Client: The target is a dihydrodipicolinate synthase family protein from the FCB group: MTGAVRELAREVHGHGKPISAAVFPTPAIARRLVRQAWDEWPLDRVFPMLYHSFYLEDIPWIGDGVRAGAAALGSTPLNAGLYLPALDPPRLGAAITTAREAGADGVSLFEMHGLTDDHLVALRDALG

The starting binder is a nanobody, numbered sequentially along its chain: QVQLVESGGGLVQAGGSLRLSCAASGFTSRIIIMGWYRQAPGKEREFVAAIGVKFGSTYYADSVKGRFTISRDNAKNTVYLQMNSLKPEDTAVYYCAVKSRPSGGGFRLKVYWGQGTQVTVSS

The predicted pose of the binder on its target:
């Protein structure tokens, strides 16, 4: 898989364009479950899908995942992918703060269907 | 002004050991992660090891796990890489990196790189 990704990235960069991907939660999990060595991929930004409820985990696991990915990536920015249906407004705020403290360069929310005004307040407060 | 000062590189025979150090100074922002990366001639820079400042969590590339140990001096913002059982494949320029969050909030991280120190492992 890494060889194919390197070839694709070379092609995209040859056109002067960035490439990014949504990836499995951590380099270790991604290698174990899908043989995805995304920390070695020449991406311009990565979006680990840190959907804690899918793994029967809680918000601290999001922080662990961000730290593992951010450590491995060098200069490549990491945006923590968060699963909104499992995050009521206080927990969304806590998840964002946890990701920020662990070294994320941003967050990405999936799925926007259940976004409420209280979520928007929590988001605004956590982003500063 | 931010400075990263690397030392400890050199020439060593296979099976030998080296200890790299990187002293970080001049940071007014919070340091989040300190680490080591390396680049061999004709190859892309690759991850070697990192340590999270808050919890001391350590992370290693598979190629060095069990042979290299990253550690940090809490008092001095200095990170070390103890490299044991060195192989010719470990030959590279080793770069210290620091990820910090500038004061003033937001998510933006800034990554600082050292000048690099050469490690050469001969057979």
């Amino acid at each position: 898989m890494t060889g194919a990704v390197r070839e694709l990235a070379r092609e995209v960069h040859g056109h002067g364009k960035p490439i990014s991907a949504a990836v499995f939660p951590t380099p270790a999990i991604a290698r174990r479950l899908v043989r995805q060595a995304w920390d070695e991929w020449p991406l311009d930004r990565v979006f680990p899908m840190l959907y804690h409820s899918f793994y029967l985990e809680d918000i601290p696991w999001i922080g662990d995942g961000v730290r593992a990915g951010a450590a491995a990536l060098g200069s490549t920015p990491l945006n923590a992918g968060l699963y909104l249906p499992a995050l009521d407004p206080p927990r969304l705020g806590a998840a964002i703060t946890t990701a920020r403290e662990a070294g994320a360069d941003g967050v990405s929310l999936f799925e926007m269907h259940g976004l409420t005004d209280d979520h928007l307040v929590a988001l605004r407060d956590a982003l500063g | 002004q931010v400075q990263l000062v690397e030392s400890g590189g050199g020439l060593v025979q296979a099976g030998g050991s080296l200890r790299l150090s990187c002293a970080a100074s001049g940071f007014t922002s919070r340091i989040i992660i300190m680490g080591w990366y390396r680049q061999a001639p004709g190859k892309e820079r690759e991850f070697v090891a990192a340590i999270g400042v808050k919890f001391g969590s350590t992370y290693y590339a598979d190629s060095v796990k069990g042979r290299f140990t990253i550690s940090r001096d809490n008092a001095k913002n200095t990170v070390y890489l103890q490299m044991n059982s060195l192989k010719p494949e470990d030959t590279a320029v080793y770069y210290c990196a620091v990820k910090s969050r500038p004061s003033g909030g937001g998510f933006r991280l800034k990554v600082y790189w050292g000048q690099g120190t050469q490690v050469t492992v001969s057979s």

Consultant: All structures and outcomes here are computed predictions, and real binding may differ.

Client: Should I prioritize Y to W at position 59 of the binder?

Consultant: No, predicted binding falls sharply. Y59, in CDR2, rests against target R67, A68 and A71, and the mutant has no reliable placement. The larger ring may not fit against that helix.

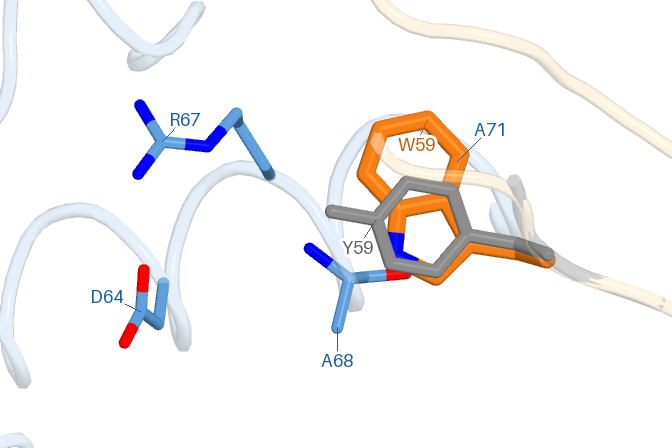
Y to W at position 59, overlaid on the earlier pose, with the old side chain gray, the new orange, and target D64, R67, A68 and A71 blue. Each close-up shows one of several predicted models, with close polar atoms joined by dashes; a bond that most other predictions lack is treated as absent in the text.

Client: Does I to F at position 33, with F to E at position 55, weaken the binder's hold?

Consultant: No, the predicted hold is firmer, and this becomes the baseline. In CDR1, F33 keeps isoleucine's contacts with target A70 and A71 and also reaches R67. Binder E55 lies against that arginine as phenylalanine did, but brings a complementary charge. Either mutation could be responsible.

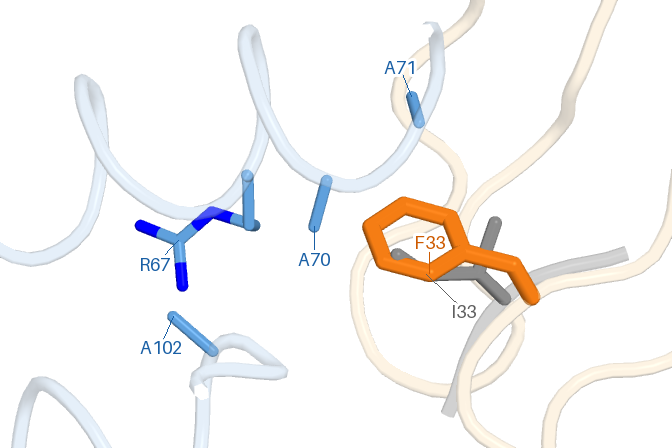
I to F at position 33, with target R67, A70, A71 and A102.

Client: Would Y to W at position 59, plus R to W at position 101, disrupt binding?

Consultant: Yes, severely, in the prediction. In the baseline, Y59 meets the target helix, while R101 in CDR3 lies against target R100 and hydrogen-bonds to its backbone. No convincing complex forms now. W59 already fails alone, so this says little about W101.

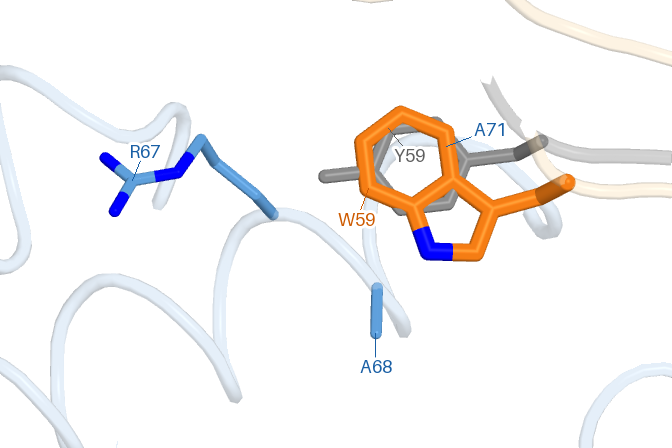
Y to W at position 59, with target R67, A68 and A71.

Client: Does F to I at position 107, with L to K at position 109, improve binding, or is it a liability?

Consultant: It's a major predicted liability, leaving no dependable pose. Baseline F107 nestles among target I96, R100, A104 through V107, and L127. Binder L109 touches target G103 and D105, with a backbone hydrogen bond to the latter. Disturbing this CDR3 packing may be the cause, but neither mutation is isolated.

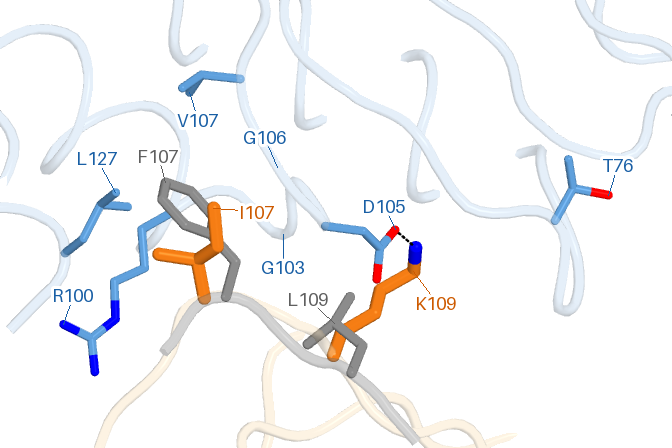
F to I at position 107 and L to K at position 109, with target T76, R100, G103, D105, G106, V107 and L127.

Client: Does R to S at position 30, with L to V at position 109, reduce binding?

Consultant: No, predicted binding increases, and both join the baseline. R30 only grazes target E101, and serine makes no lasting contact. V109 stays hydrophobic, still touching target G103 and keeping the backbone bond to D105, while binder I32 now also meets G103. The loops may settle better, though the credit can't be divided.

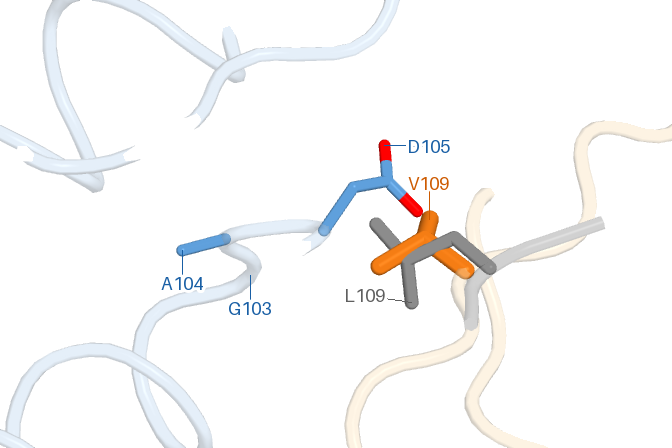
L to V at position 109, with target G103, A104 and D105.

Client: Tighter or looser after G to F at position 52?

Consultant: Tighter, as modelled, so F52 enters the baseline. Glycine has no stable contact, whereas the ring lies against target R67 and A71, probably filling a gap. It takes over some packing from binder F33, A50 and Y59. Binder K99 also gains a salt bridge to target D105 and a hydrogen bond to the G103 backbone.

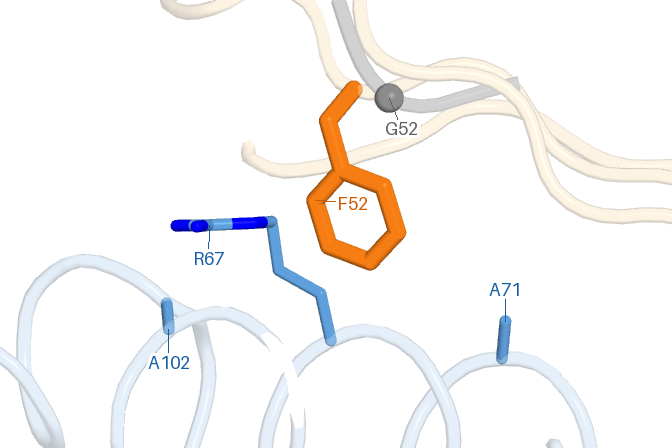
G to F at position 52, with target R67, A71 and A102.

Client: Should I prioritize F to N at position 33 with F to M at position 107?

Consultant: No particular reason; predicted binding is about the same, and the baseline stays. N33 loses target A70 and A71, while M107 preserves most of phenylalanine's packing. Binder A50 regains target A71, perhaps compensating, and binder K99 trades target G103 and D105 for the backbones of A70 and G74.

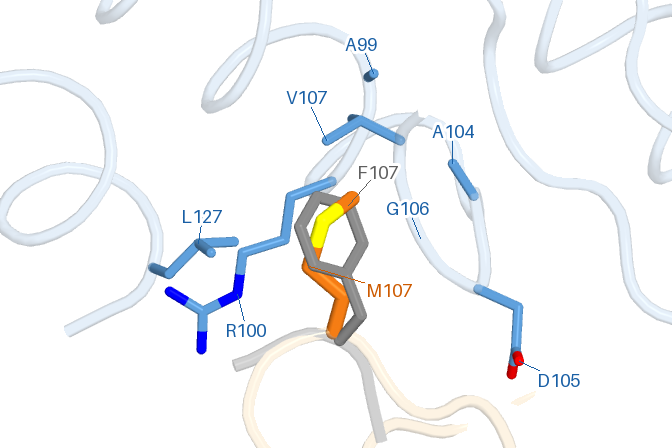
F to M at position 107, with target A99, R100, A104 through V107, and L127.

Client: Does G to R at position 106, with F to L at position 107, loosen the hold?

Consultant: No, the expected hold is much the same, and neither is kept. Binder R106 retains its backbone bond to target R100 and swaps a hydrogen bond with L127 for one with G128. Binder L107 merely brushes target D105, so phenylalanine's broad packing may matter less than it appears to.

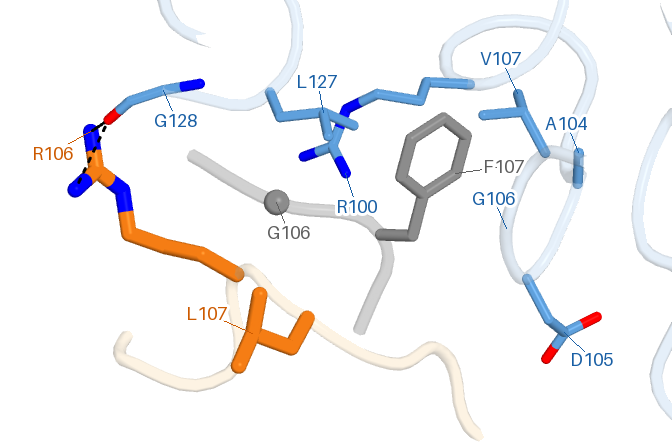
G to R at position 106 and F to L at position 107, with target R100, A104 through V107, L127 and G128.

Client: Would S to N at position 57, plus G to A at position 105, disrupt binding?

Consultant: No, modelled binding looks undisturbed, and the baseline stands. N57 meets target R67 more fully than serine does, while binder A105, like glycine, only skims the target around R100 and L127. Both positions seem peripheral.

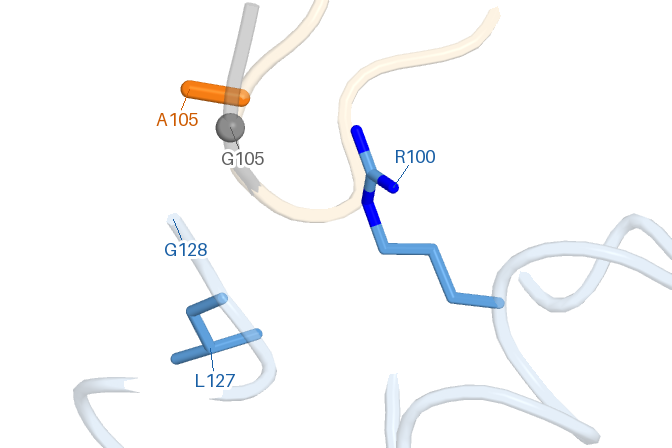
G to A at position 105, with target R100, L127 and G128.

Client: Is K to H at position 99 an improvement or a liability?

Consultant: A predicted liability. Lysine's bonds to target G103 and D105 disappear, and the binder sits differently, with H99 against target R32 and L33. Shorter and mostly uncharged, histidine probably cannot reproduce those bonds.

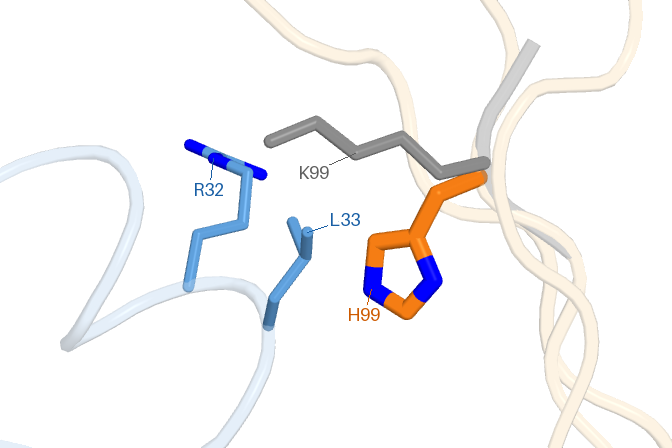
K to H at position 99, with the old binder overlaid on the new pose beside target R32 and L33.

Client: Does F to L at position 52, with R to P at position 101, reduce binding?

Consultant: Yes, predicted binding drops greatly, with no credible placement. The mutant gives up the ring against target R67 and A71, and the arginine that bonds to target R100. Proline might also distort CDR3, but either mutation could be to blame.

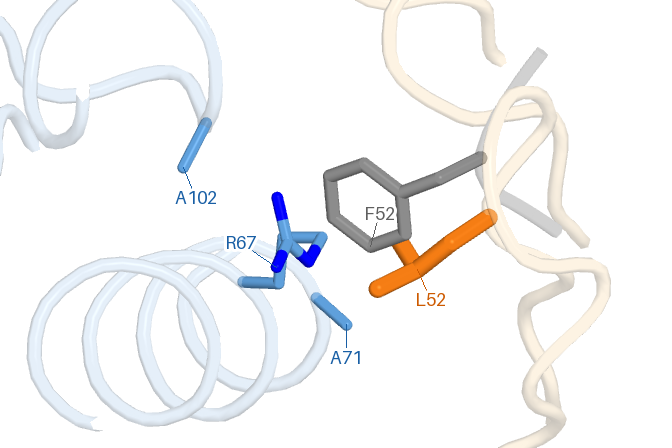
F to L at position 52, with target R67, A71 and A102.

Client: Tighter or looser after F to P at position 52?

Consultant: Looser, by prediction. Proline scarcely reaches target R67 and loses A71, probably leaving the ring's space unfilled. The salt bridges from binder K54 to target E101 and from binder K99 to target D105 go too.

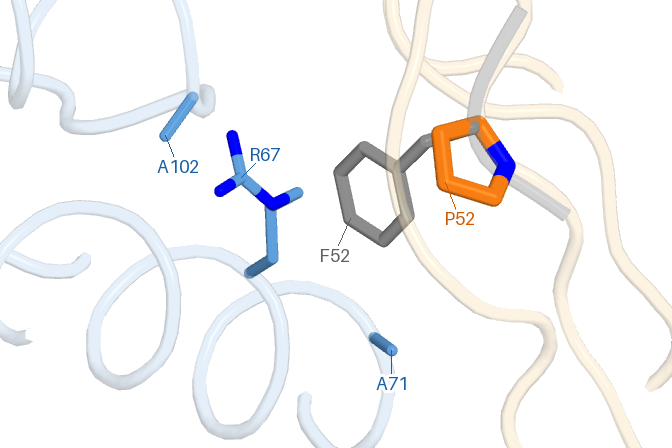
F to P at position 52, with target R67, A71 and A102.

Client: Should I prioritize F to H at position 52 with G to V at position 104?

Consultant: Not especially; computed binding hardly changes, so the baseline remains. Histidine keeps a flat ring against target R67, touches A102 and hydrogen-bonds to the backbones of E101 and A102. That may offset the salt bridges lost by binder E55 and K99. Binder V104 loses glycine's faint contact with target R100.

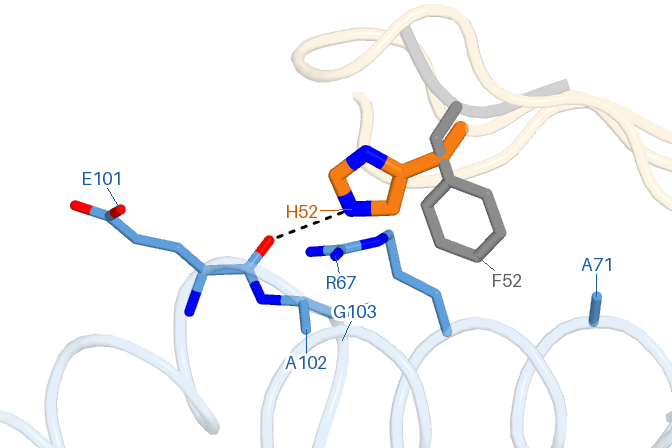
F to H at position 52, with target R67, A71, E101, A102 and G103.

Client: Does I to L at position 32, with F to M at position 52, weaken the hold?

Consultant: Yes, the predicted hold is reduced. L32 only grazes target G103, where isoleucine sits snugly, and M52 keeps target R67 but loses A71. A flexible chain may be a poor substitute for a ring, though both mutations could contribute.

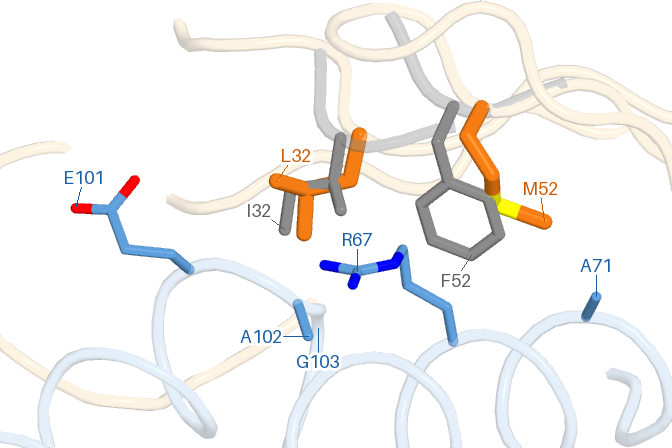
I to L at position 32 and F to M at position 52, with target R67, A71, E101, A102 and G103.

Client: Would K to R at position 54, plus F to S at position 107, disrupt binding?

Consultant: No, predicted binding is about level, and neither is adopted. R54 preserves the salt bridge to target E101. Binder S107 loses all of phenylalanine's packing, while binder R101 gains a hydrogen bond to the backbone of target A104. The contacts don't fully explain this tolerance.

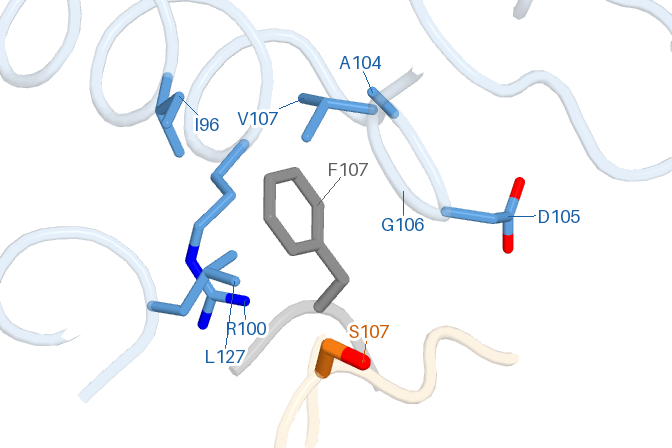
F to S at position 107, with target I96, R100, A104 through V107, and L127.

Client: Does K to Q at position 99 improve binding, or is it a liability?

Consultant: It's a severe predicted liability. The bonds to target G103 and D105 vanish, and the binder moves, putting Q99 against target L33. As with histidine, lysine's charge and reach seem to be missed. The salt bridge alone is unlikely to explain it, since other mutants lose that harmlessly.

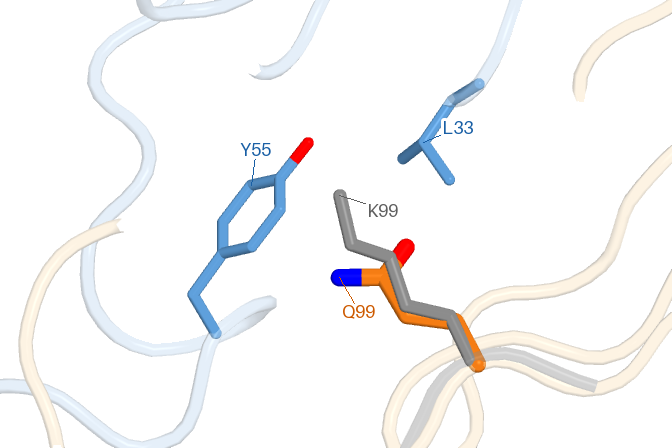
K to Q at position 99, with the old binder overlaid on the new pose beside target L33 and Y55.

Client: Which design is best overall?

Consultant: The one carrying S30, F33, F52, E55 and V109: QVQLVESGGGLVQAGGSLRLSCAASGFTSSIIFMGWYRQAPGKEREFVAAIFVKEGSTYYADSVKGRFTISRDNAKNTVYLQMNSLKPEDTAVYYCAVKSRPSGGGFRVKVYWGQGTQVTVSS

Its predicted binding is far better than the starting design's, with moderate confidence in the interface.

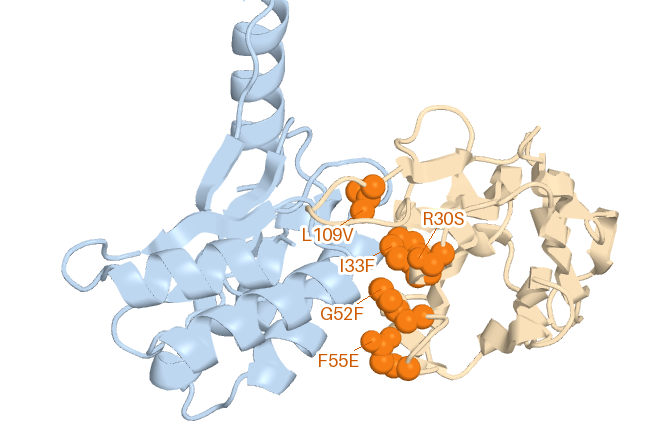
The final complex, with the target pale blue, the binder pale orange and the mutated side chains as orange spheres.

Client: What does this target want from a binder?

Consultant: The predictions favor aromatic side chains over the target helix from R67 to A72, supplied by binder F33, Y37, F47, F52 and Y59. Position 52 is the clearest case: phenylalanine helps on its own and histidine appears tolerated, while mutants with proline, leucine or methionine fare worse, the last two alongside other mutations.

They also favor lysine at position 99, near target D105, and complementary charges nearby: a positive residue at 54 for target E101, and glutamate at 55 for target R67. In CDR3, the favored design keeps R101 against target R100 and a small hydrophobic residue at 109, whereas position 107 accepts several replacements despite its many contacts.

Avoid tryptophan at 59 and histidine or glutamine at 99. Treat lysine at 109, isoleucine at 107, leucine at 32 and replacements at 101 as suspect, since each appears only in a paired mutant with weaker predicted binding.